Sequence variation in a minibinder against a pentapeptide repeat protein

The target is a pentapeptide repeat-containing protein from Gammaproteobacteria, possibly a single domain of it, with the sequence: MCNVVMKGCDFSKSRLVINMDDAVCEVATFVRARFLGGGSGVEYGGRRVTFIGCDFTGAVFDRVEFRASTFVDCTFTGAVFKRCDFRGVKFEGGILPLAHQFEFMEVPDLGLC

Its site comprises strand residues, chiefly Val5 to Lys7 and Ser14 to Asn19, and the neighbouring loops. It offers backbone for hydrogen bonding, nonpolar side chains such as Val4, Met6 and Phe11, and charged ones such as Asp10 and Arg15.

The binder has 86 residues and starts from the sequence: GPYIPESVRDEADIIIGVFDDDDDDENFLLILIKKSDEPGKVIVTVQYSKEEPVTETLTKEEAGEKLYEAKKEFKNIVAEEKKKKQ

Backbone model:
């Protein structure tokens, strides 16, 4: 529906409260950004989001959801995912996250052999 | 935490709340995007902290440019506020 393409934005070191269902985000920088969710549960984030070529180096995802979203050619070096809902997420290309980067949550399919 | 009125959150398709990772929540950028009746366009609202929101109907490409420019402006605003506190 709302297929706004966010291209080239620099959200480095920002605290982010986002609802972005169905959005496309291209070539954005989230270096050391913090995606902030709900108090006691999962809130905010986005379902069926497509991130393409984004840099999440050192980013923290805290109690957000990205169910059924896809990360294409993204970088997750040093990123941390705490208490998130990443069911159905696909990681394609780029520098994939490792299982230990997911804390207190179900680890999504990382696409590794 | 960040102040985003519930009625505003319920009416937008995309909400982007940006808060500086510094020492208070008085400075924020709020971007709201919702569907427009005009094909190929979206309704974009941008609010810097307590200033009046500005709403425009933009093409999807213009909306992306607006987000880029709004974030750059927010960085400038935060930098100026920090100078005043020094």
């Amino acid at each position: 529906m709302c297929n706004v393409v966010m291209k080239g934005c620099d959200f480095s070191k920002s605290r982010l409260v986002i609802n972005m269902d169905d959005a496309v985000c291209e070539v954005a920088t989230f270096v050391r950004a913090r995606f902030l969710g709900g108090g006691s549960g999962v809130e905010y984030g986005g379902r069926r989001v497509t991130f393409i070529g984004c840099d999440f180096t050192g980013a923290v995802f805290d109690r957000v959801e990205f169910r059924a979203s896809t990360f294409v050619d993204c970088t997750f070096t040093g990123a941390v995912f705490k208490r998130c809902d990443f069911r159905g997420v696909k990681f394609e290309g780029g520098i994939l996250p490792l299982a230990h980067q997911f804390e207190f949550m179900e680890v999504p399919d990382l696409g590794l052999c | 935490g960040p102040y985003i009125p519930e009625s505003v959150r319920d009416e937008a398709d995309i909400i982007i709340g940006v808060f500086d990772d510094d020492d208070d929540d008085e400075n924020f950028l709020l971007i709201l995007i919702k569907k427009s009746d005009e094909p190929g366009k979206v309704i974009v609202t941008v609010q810097y902290s307590k200033e009046e929101p500005v709403t425009e109907t933009l093409t999807k490409e213009e909306a992306g440019e607006k987000l880029y420019e709004a974030k750059k402006e927010f960085k400038n605003i935060v930098a100026e506020e920090k100078k005043k506190k020094q």

All structures and outcomes here are computed predictions rather than measurements. Mutations are always in the binder, and each mutant is made from and compared with the baseline, the best design up to that point.

1. Ile14Phe leaves the ranking essentially unchanged. In the binder's first strand, isoleucine rests against target Met20, while phenylalanine also reaches target Val4, Met6 and Ala23. The wider nonpolar contact brings no predicted benefit, and the starting design remains the baseline.

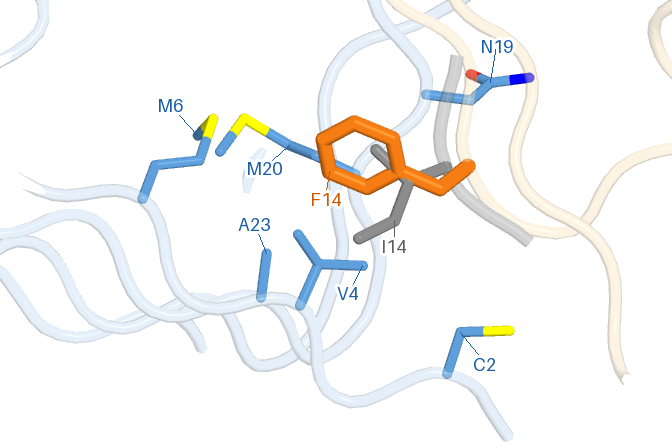
Ile14Phe near target Val4, Met6, Met20 and Ala23, with the old side chain gray, the new one orange and target residues blue. Only one of the repeated predictions is pictured each time, with dashes for its possible hydrogen bonds; only those that persist from model to model count as bonds in the text.

2. Asp23Glu + Ala63Glu gives a predicted gain. Loop position 23 has no lasting target contact with either side chain, and position 63, in the second helix, goes from grazing target Val4 to grazing target Val5, Met6 and Lys7. Elsewhere, binder Ile4 gains contacts with target Ile18, Asn19 and Tyr44, while binder Asp25 loses its salt bridge to target Arg15. The mutated residues' own contacts do not explain the gain. Both mutations enter the baseline.

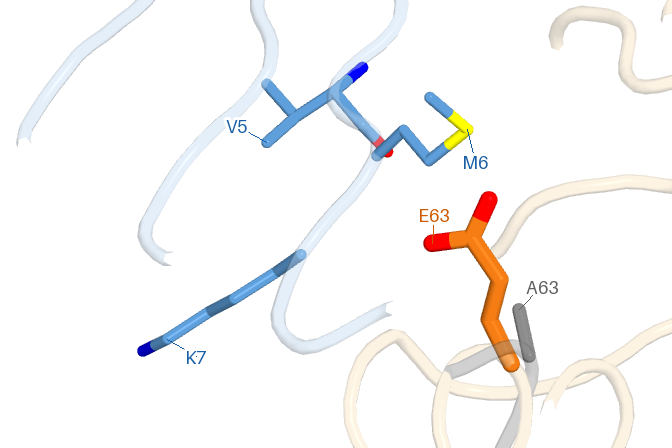
Ala63Glu beside target Val5, Met6 and Lys7, with the old binder laid onto the new pose.

3. Phe19Val + Ile31Leu + Lys71Ile ranks worse. Binder residue 19 keeps its backbone bond to target Arg15, but its packing moves from target Val17 to that arginine. In the second strand, Leu31 loses the contact isoleucine makes with target Phe11. In the second helix, Ile71 gives up lysine's hydrogen bonds and lies against target Cys9 and Phe11. This mutant cannot separate the effects, and none of its mutations is kept.

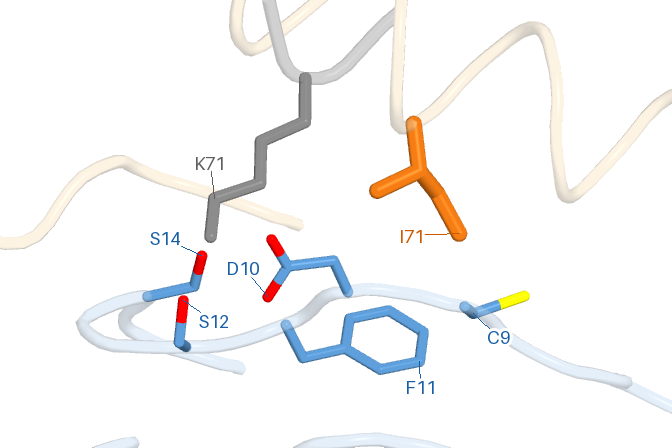
Lys71Ile with target Cys9, Asp10, Phe11, Ser12 and Ser14.

4. Lys71Val is expected to enhance affinity. Lysine lies against target Phe11 and hydrogen bonds to target Ser14 and the backbone of target Asp10 and Ser12. Valine forgoes these bonds and sits against target Cys9 and Phe11. The pose shifts, bringing binder Pro2 onto target Val17 and binder Phe19 onto target Arg15. A nonpolar residue may suit this spot because it avoids the cost of drawing a charge out of water. Val71 is carried forward.

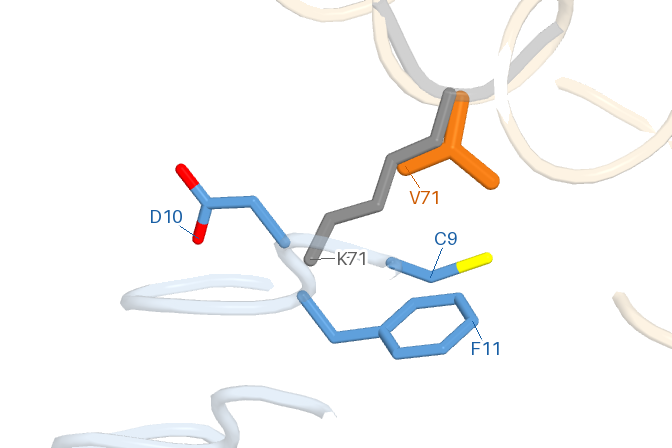
Lys71Val beside target Cys9, Asp10 and Phe11, with the old binder superimposed on the new pose.

5. Phe19Leu + Leu67Ala ranks level with the baseline and is not retained. Leucine at 19 preserves both the backbone bond and the packing with target Arg15, which suggests that an aromatic ring is unnecessary. Alanine at 67, in the second helix, loses target Met6 and only brushes target Cys9, at no evident net cost.

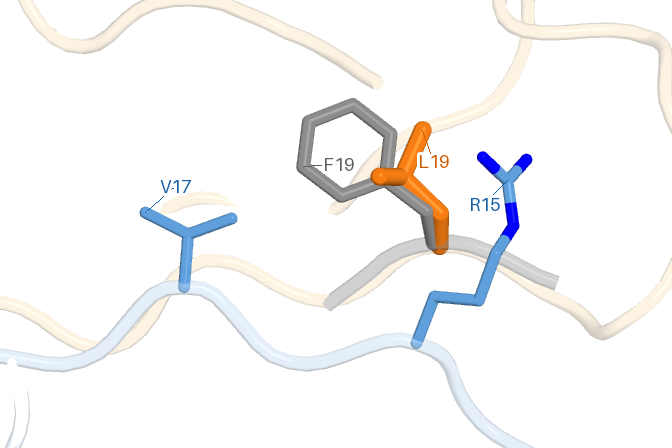
Phe19Leu next to target Arg15 and Val17.

6. Asp21Tyr + Leu67Val + Lys75Arg yields neither a predicted gain nor a loss. In the binder's loop, Tyr21 stays against target Lys13 but lacks aspartate's backbone bond to it. Binder Val67 still meets target Met6, and Arg75, further along the helix, adds a salt bridge to target Asp10. These changes may offset one another or may each matter little, and the baseline stands.

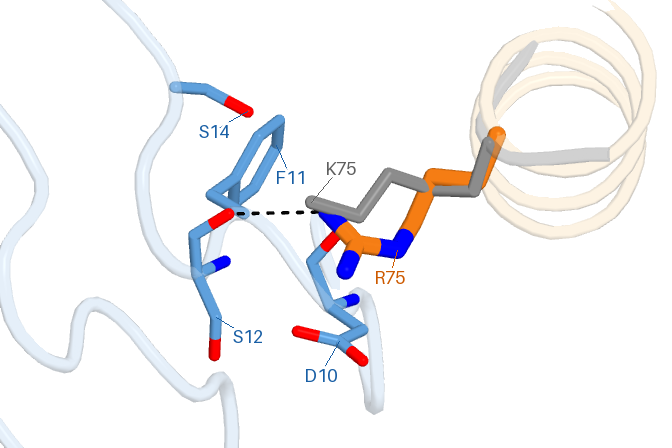
Lys75Arg among target Asp10, Phe11, Ser12 and Ser14.

7. Ile4Val + Phe19Ala is expected to bind about as well as the baseline. The shorter loop residue at 4 loses its hold on target Val17, while alanine at 19 retains the backbone bond and packing with target Arg15. Bulk at 19 therefore seems dispensable in this setting. Neither mutation is kept.

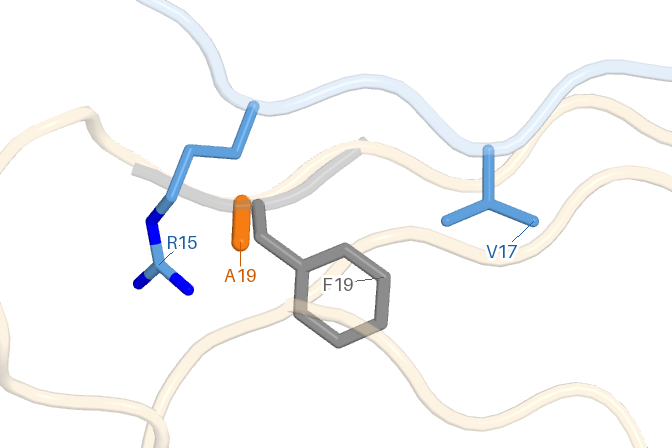
Phe19Ala alongside target Arg15 and Val17.

8. Lys35Leu makes no appreciable difference to the ranking. Lysine in the binder's second strand only skims target Met1 and Cys2, whereas leucine settles against that cysteine. Contact so near the end of the target chain may be too peripheral to matter, and the baseline keeps lysine.

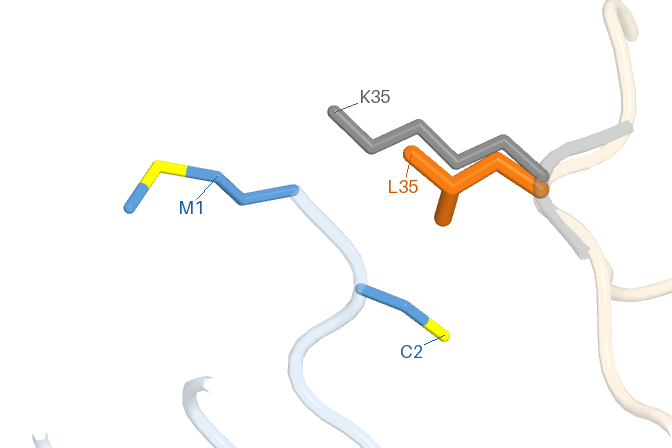
Lys35Leu near target Met1 and Cys2.

9. With Gly17Glu + Asp25Glu, predicted affinity holds steady. Binder position 17 bonds to target Val17 through its backbone, which glutamate can do as well as glycine. At loop position 25, the longer acid loses the salt bridge to target Arg15, so that pairing appears not to be essential. The baseline is unchanged.

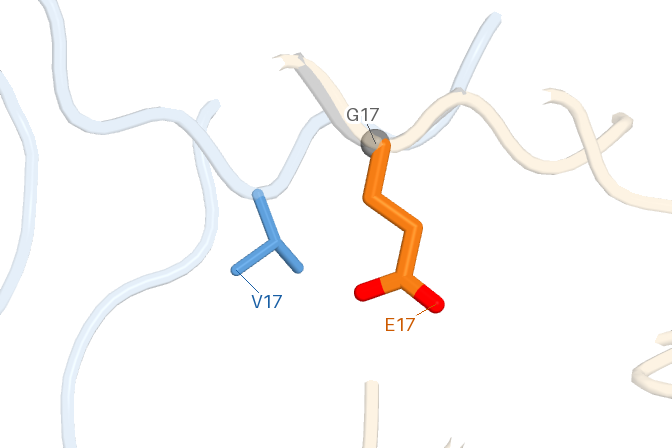
Gly17Glu opposite target Val17.

10. Ile15Pro + Lys75Val produces a large predicted loss and is discarded. In the baseline, binder Ile15 pairs with the backbone of target Asn19, while binder Lys75 contacts target Asp10 and bonds to the backbone of target Ser12. The mutant cannot be placed reliably on the target, so its contacts are unknown. Proline lacks an amide hydrogen and fits strands poorly, making disrupted pairing a plausible cause, although Lys75Val may also contribute.

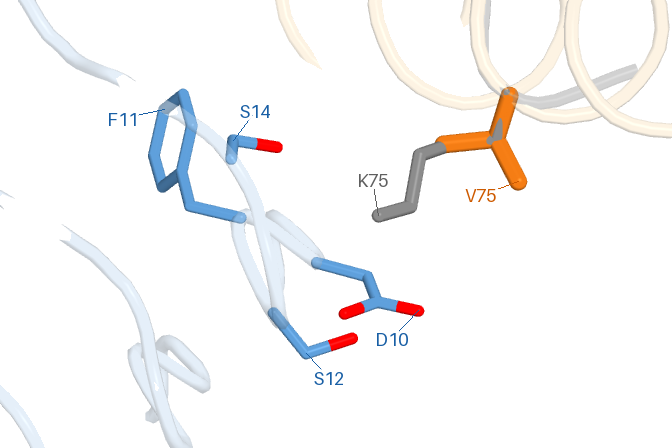
Lys75Val near target Asp10, Phe11, Ser12 and Ser14, with the mutant laid onto the earlier design's pose.

11. Glu23Asp + Glu63Ala + Tyr68Ala is neutral in the ranking. Either acid at 23 makes only glancing contact with target Arg15, and alanine at 63 loosens the contact with target Val4. Removing the ring at 68 ends its packing against target Gly8, leaving faint contact with target Lys7 and Cys9. The contacts do not explain why reversing the mutations of mutant 2 has no net cost here. The baseline stays.

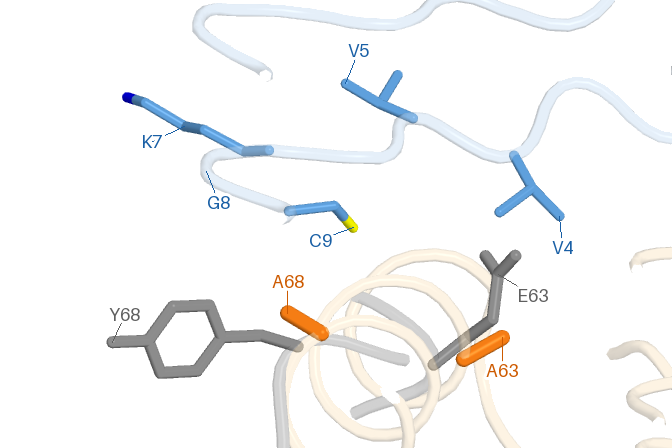
Tyr68Ala and Glu63Ala with target Val4, Val5, Lys7, Gly8 and Cys9.

12. Arg9Ser + Leu67Val + Val71Ala is expected to leave affinity much as it is. In the first helix, serine loses arginine's salt bridge to target Glu43 and its contacts with target Tyr44. Binder Val67 maintains contact with target Met6, while Ala71 scarcely reaches target Cys9, Asp10 and Phe11. This hints that the gain in mutant 4 owes more to removing lysine than to valine's packing. The mutant is set aside.

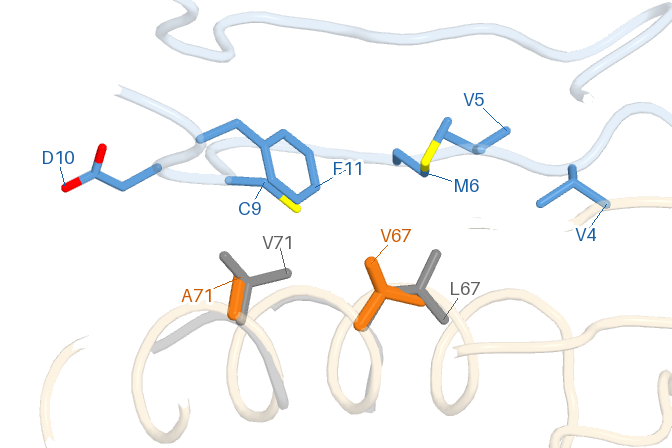
Val71Ala and Leu67Val facing target Met6, Cys9, Asp10 and Phe11.

13. The Phe19Val mutant is expected to be a weaker binder, so phenylalanine stays. Valine keeps the backbone bond and packing with target Arg15, but binder Pro2 leaves target Val17 and Leu36, and binder Asp21 loses its backbone bond to target Lys13. Since leucine and alanine are tolerated in mutants 5 and 7, reduced size is an unlikely cause. Valine's branching next to the backbone may instead alter how the strand sits. The same mutation may account for some of the loss in mutant 3.

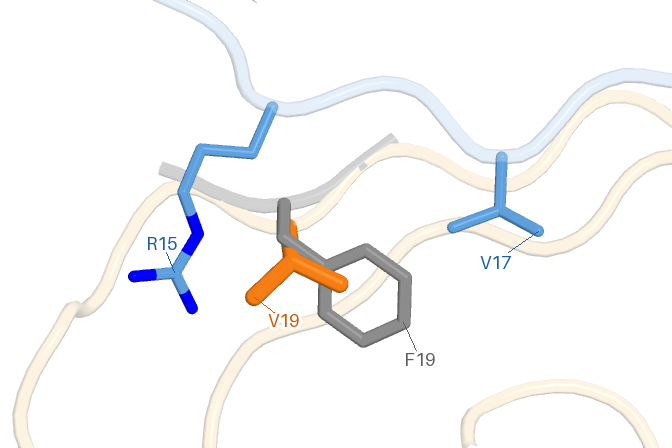
Phe19Val beside target Arg15 and Val17.

14. Gly17Ile + Val71Met ranks alongside the baseline without replacing it. The backbone bond from position 17 to target Val17 again survives a larger side chain. Methionine at 71 keeps contact with target Phe11 but not Cys9, consistent with a position that accepts nonpolar residues of several sizes. Binder Tyr3 takes over from Pro2 against target Val17.

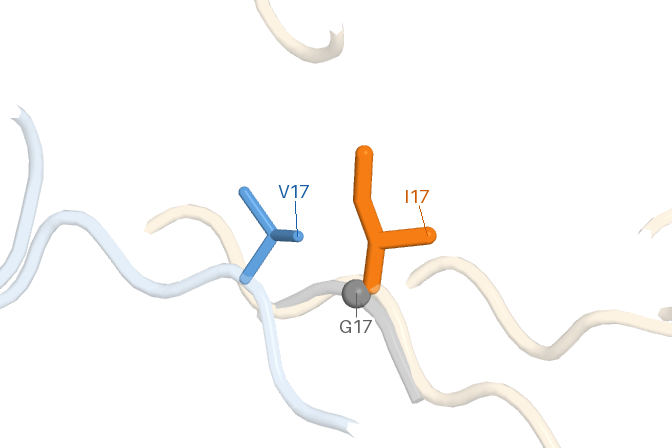
Gly17Ile across from target Val17.

15. For Leu67Tyr + Lys75Arg, no clear change in affinity is predicted. Tyrosine extends the contact at 67 from target Met6 to target Val4 and Val5, and arginine again forms a salt bridge with target Asp10. As in mutant 1, an aromatic residue covers more of this patch without a better rank, and the mutations are not adopted.

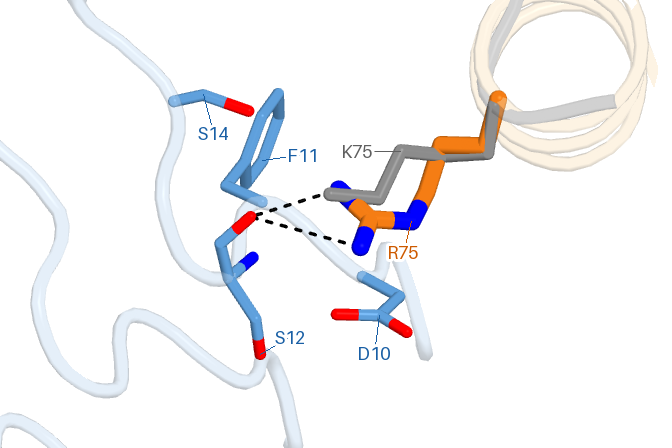
Lys75Arg shown with target Asp10, Phe11, Ser12 and Ser14.

16. Asp21Glu + Glu63Ala + Leu67Val is expected to be a stronger binder. Glutamate at 21 keeps the backbone bond and packing with target Lys13 and, being a methylene longer, reaches target Arg32 to form a salt bridge. Binder Ala63 and Val67 preserve contact with target Val4 and Met6, respectively. Both helix mutations also occur in neutral mutants, so the salt bridge is an attractive explanation, but no mutant isolates it. All three mutations pass into the baseline.

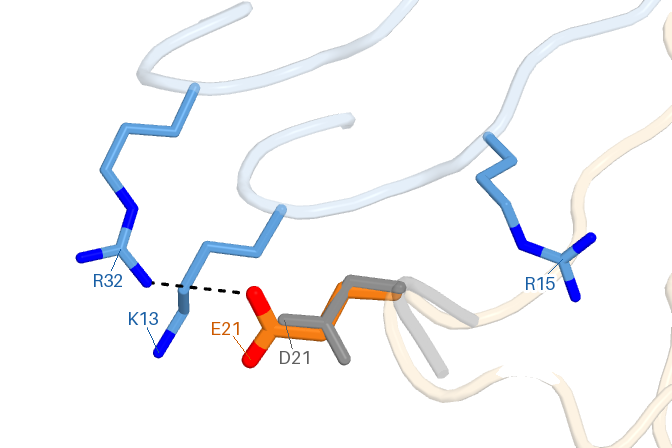
Asp21Glu with target Lys13, Arg15 and Arg32.

17. Asp13Met has no clear effect on the ranking. At the start of the binder's first strand, both side chains lie against target Cys2, while binder Val42 and Ala63 lose their contacts with target Cys2 and Val4. As in mutant 8, a more hydrophobic residue near the target's amino terminus offers no predicted advantage, and aspartate remains.

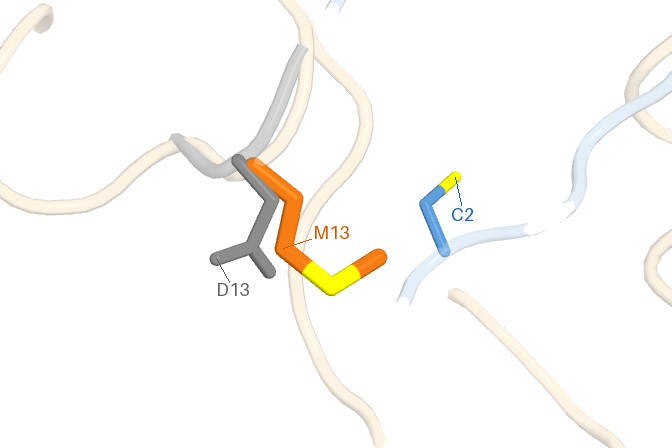
Asp13Met next to target Cys2.

18. Ile14Leu + Ile15Met ranks about the same as the baseline. Leucine at 14 keeps target Met20 but loses target Val4. Methionine at 15 retains the backbone bond to target Asn19 and spreads onto target Val17, Ile18 and Tyr44. Together with mutant 10, this suggests that backbone pairing matters more at 15 than the extent of side-chain contact. Neither mutation is carried forward.

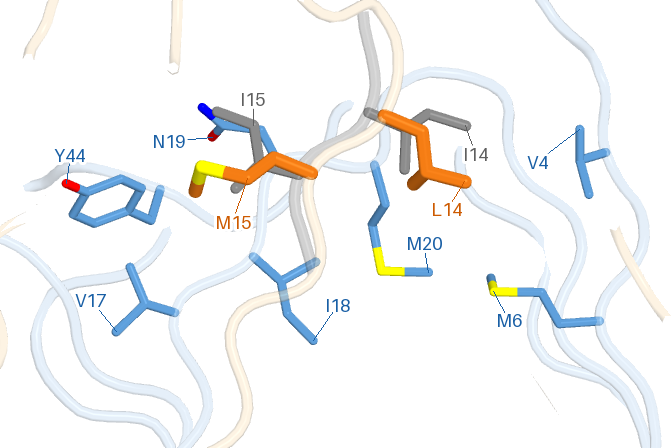
Ile15Met and Ile14Leu among target Val4, Val17, Ile18, Asn19, Met20 and Tyr44.

The best design overall is mutant 16, which ranks far better than the start and has a confidently predicted interface. With position 63 restored to alanine, it differs from the start by Asp21Glu + Asp23Glu + Leu67Val + Lys71Val and has the sequence: GPYIPESVRDEADIIIGVFDEDEDDENFLLILIKKSDEPGKVIVTVQYSKEEPVTETLTKEEAGEKVYEAVKEFKNIVAEEKKKKQ

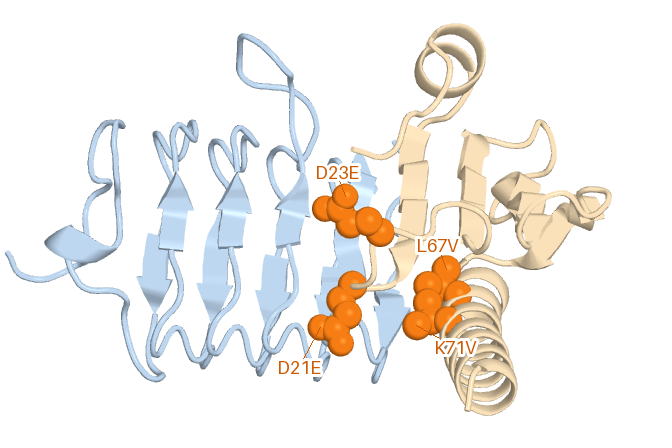
The final complex, with the target pale blue, the binder pale orange and the side chains that differ from the start as orange spheres.

The predictions favor a binder that pairs its backbone with the target's, through binder positions 15, 17, 19 and 21 opposite target Asn19, Val17, Arg15 and Lys13. Between them, binder Ile16 and Val18 supply nonpolar contact with target Phe11, Leu16 and Ile18, although neither is varied here. Judging largely from combined mutations, position 15 accepts isoleucine or methionine, 17 is permissive, and 19 accepts phenylalanine, leucine or alanine. Around this strand, the favored binder has glutamate at 21 within reach of target Arg32, a nonpolar residue such as valine at 71 beside target Phe11, and lysine or arginine at 75 near target Asp10, while valine suffices at 67. The predictions argue against valine at 19, lysine at 71 and, probably, proline in the pairing strand. They show no reward for extra hydrophobic contact around target Cys2, Val4 and Met6.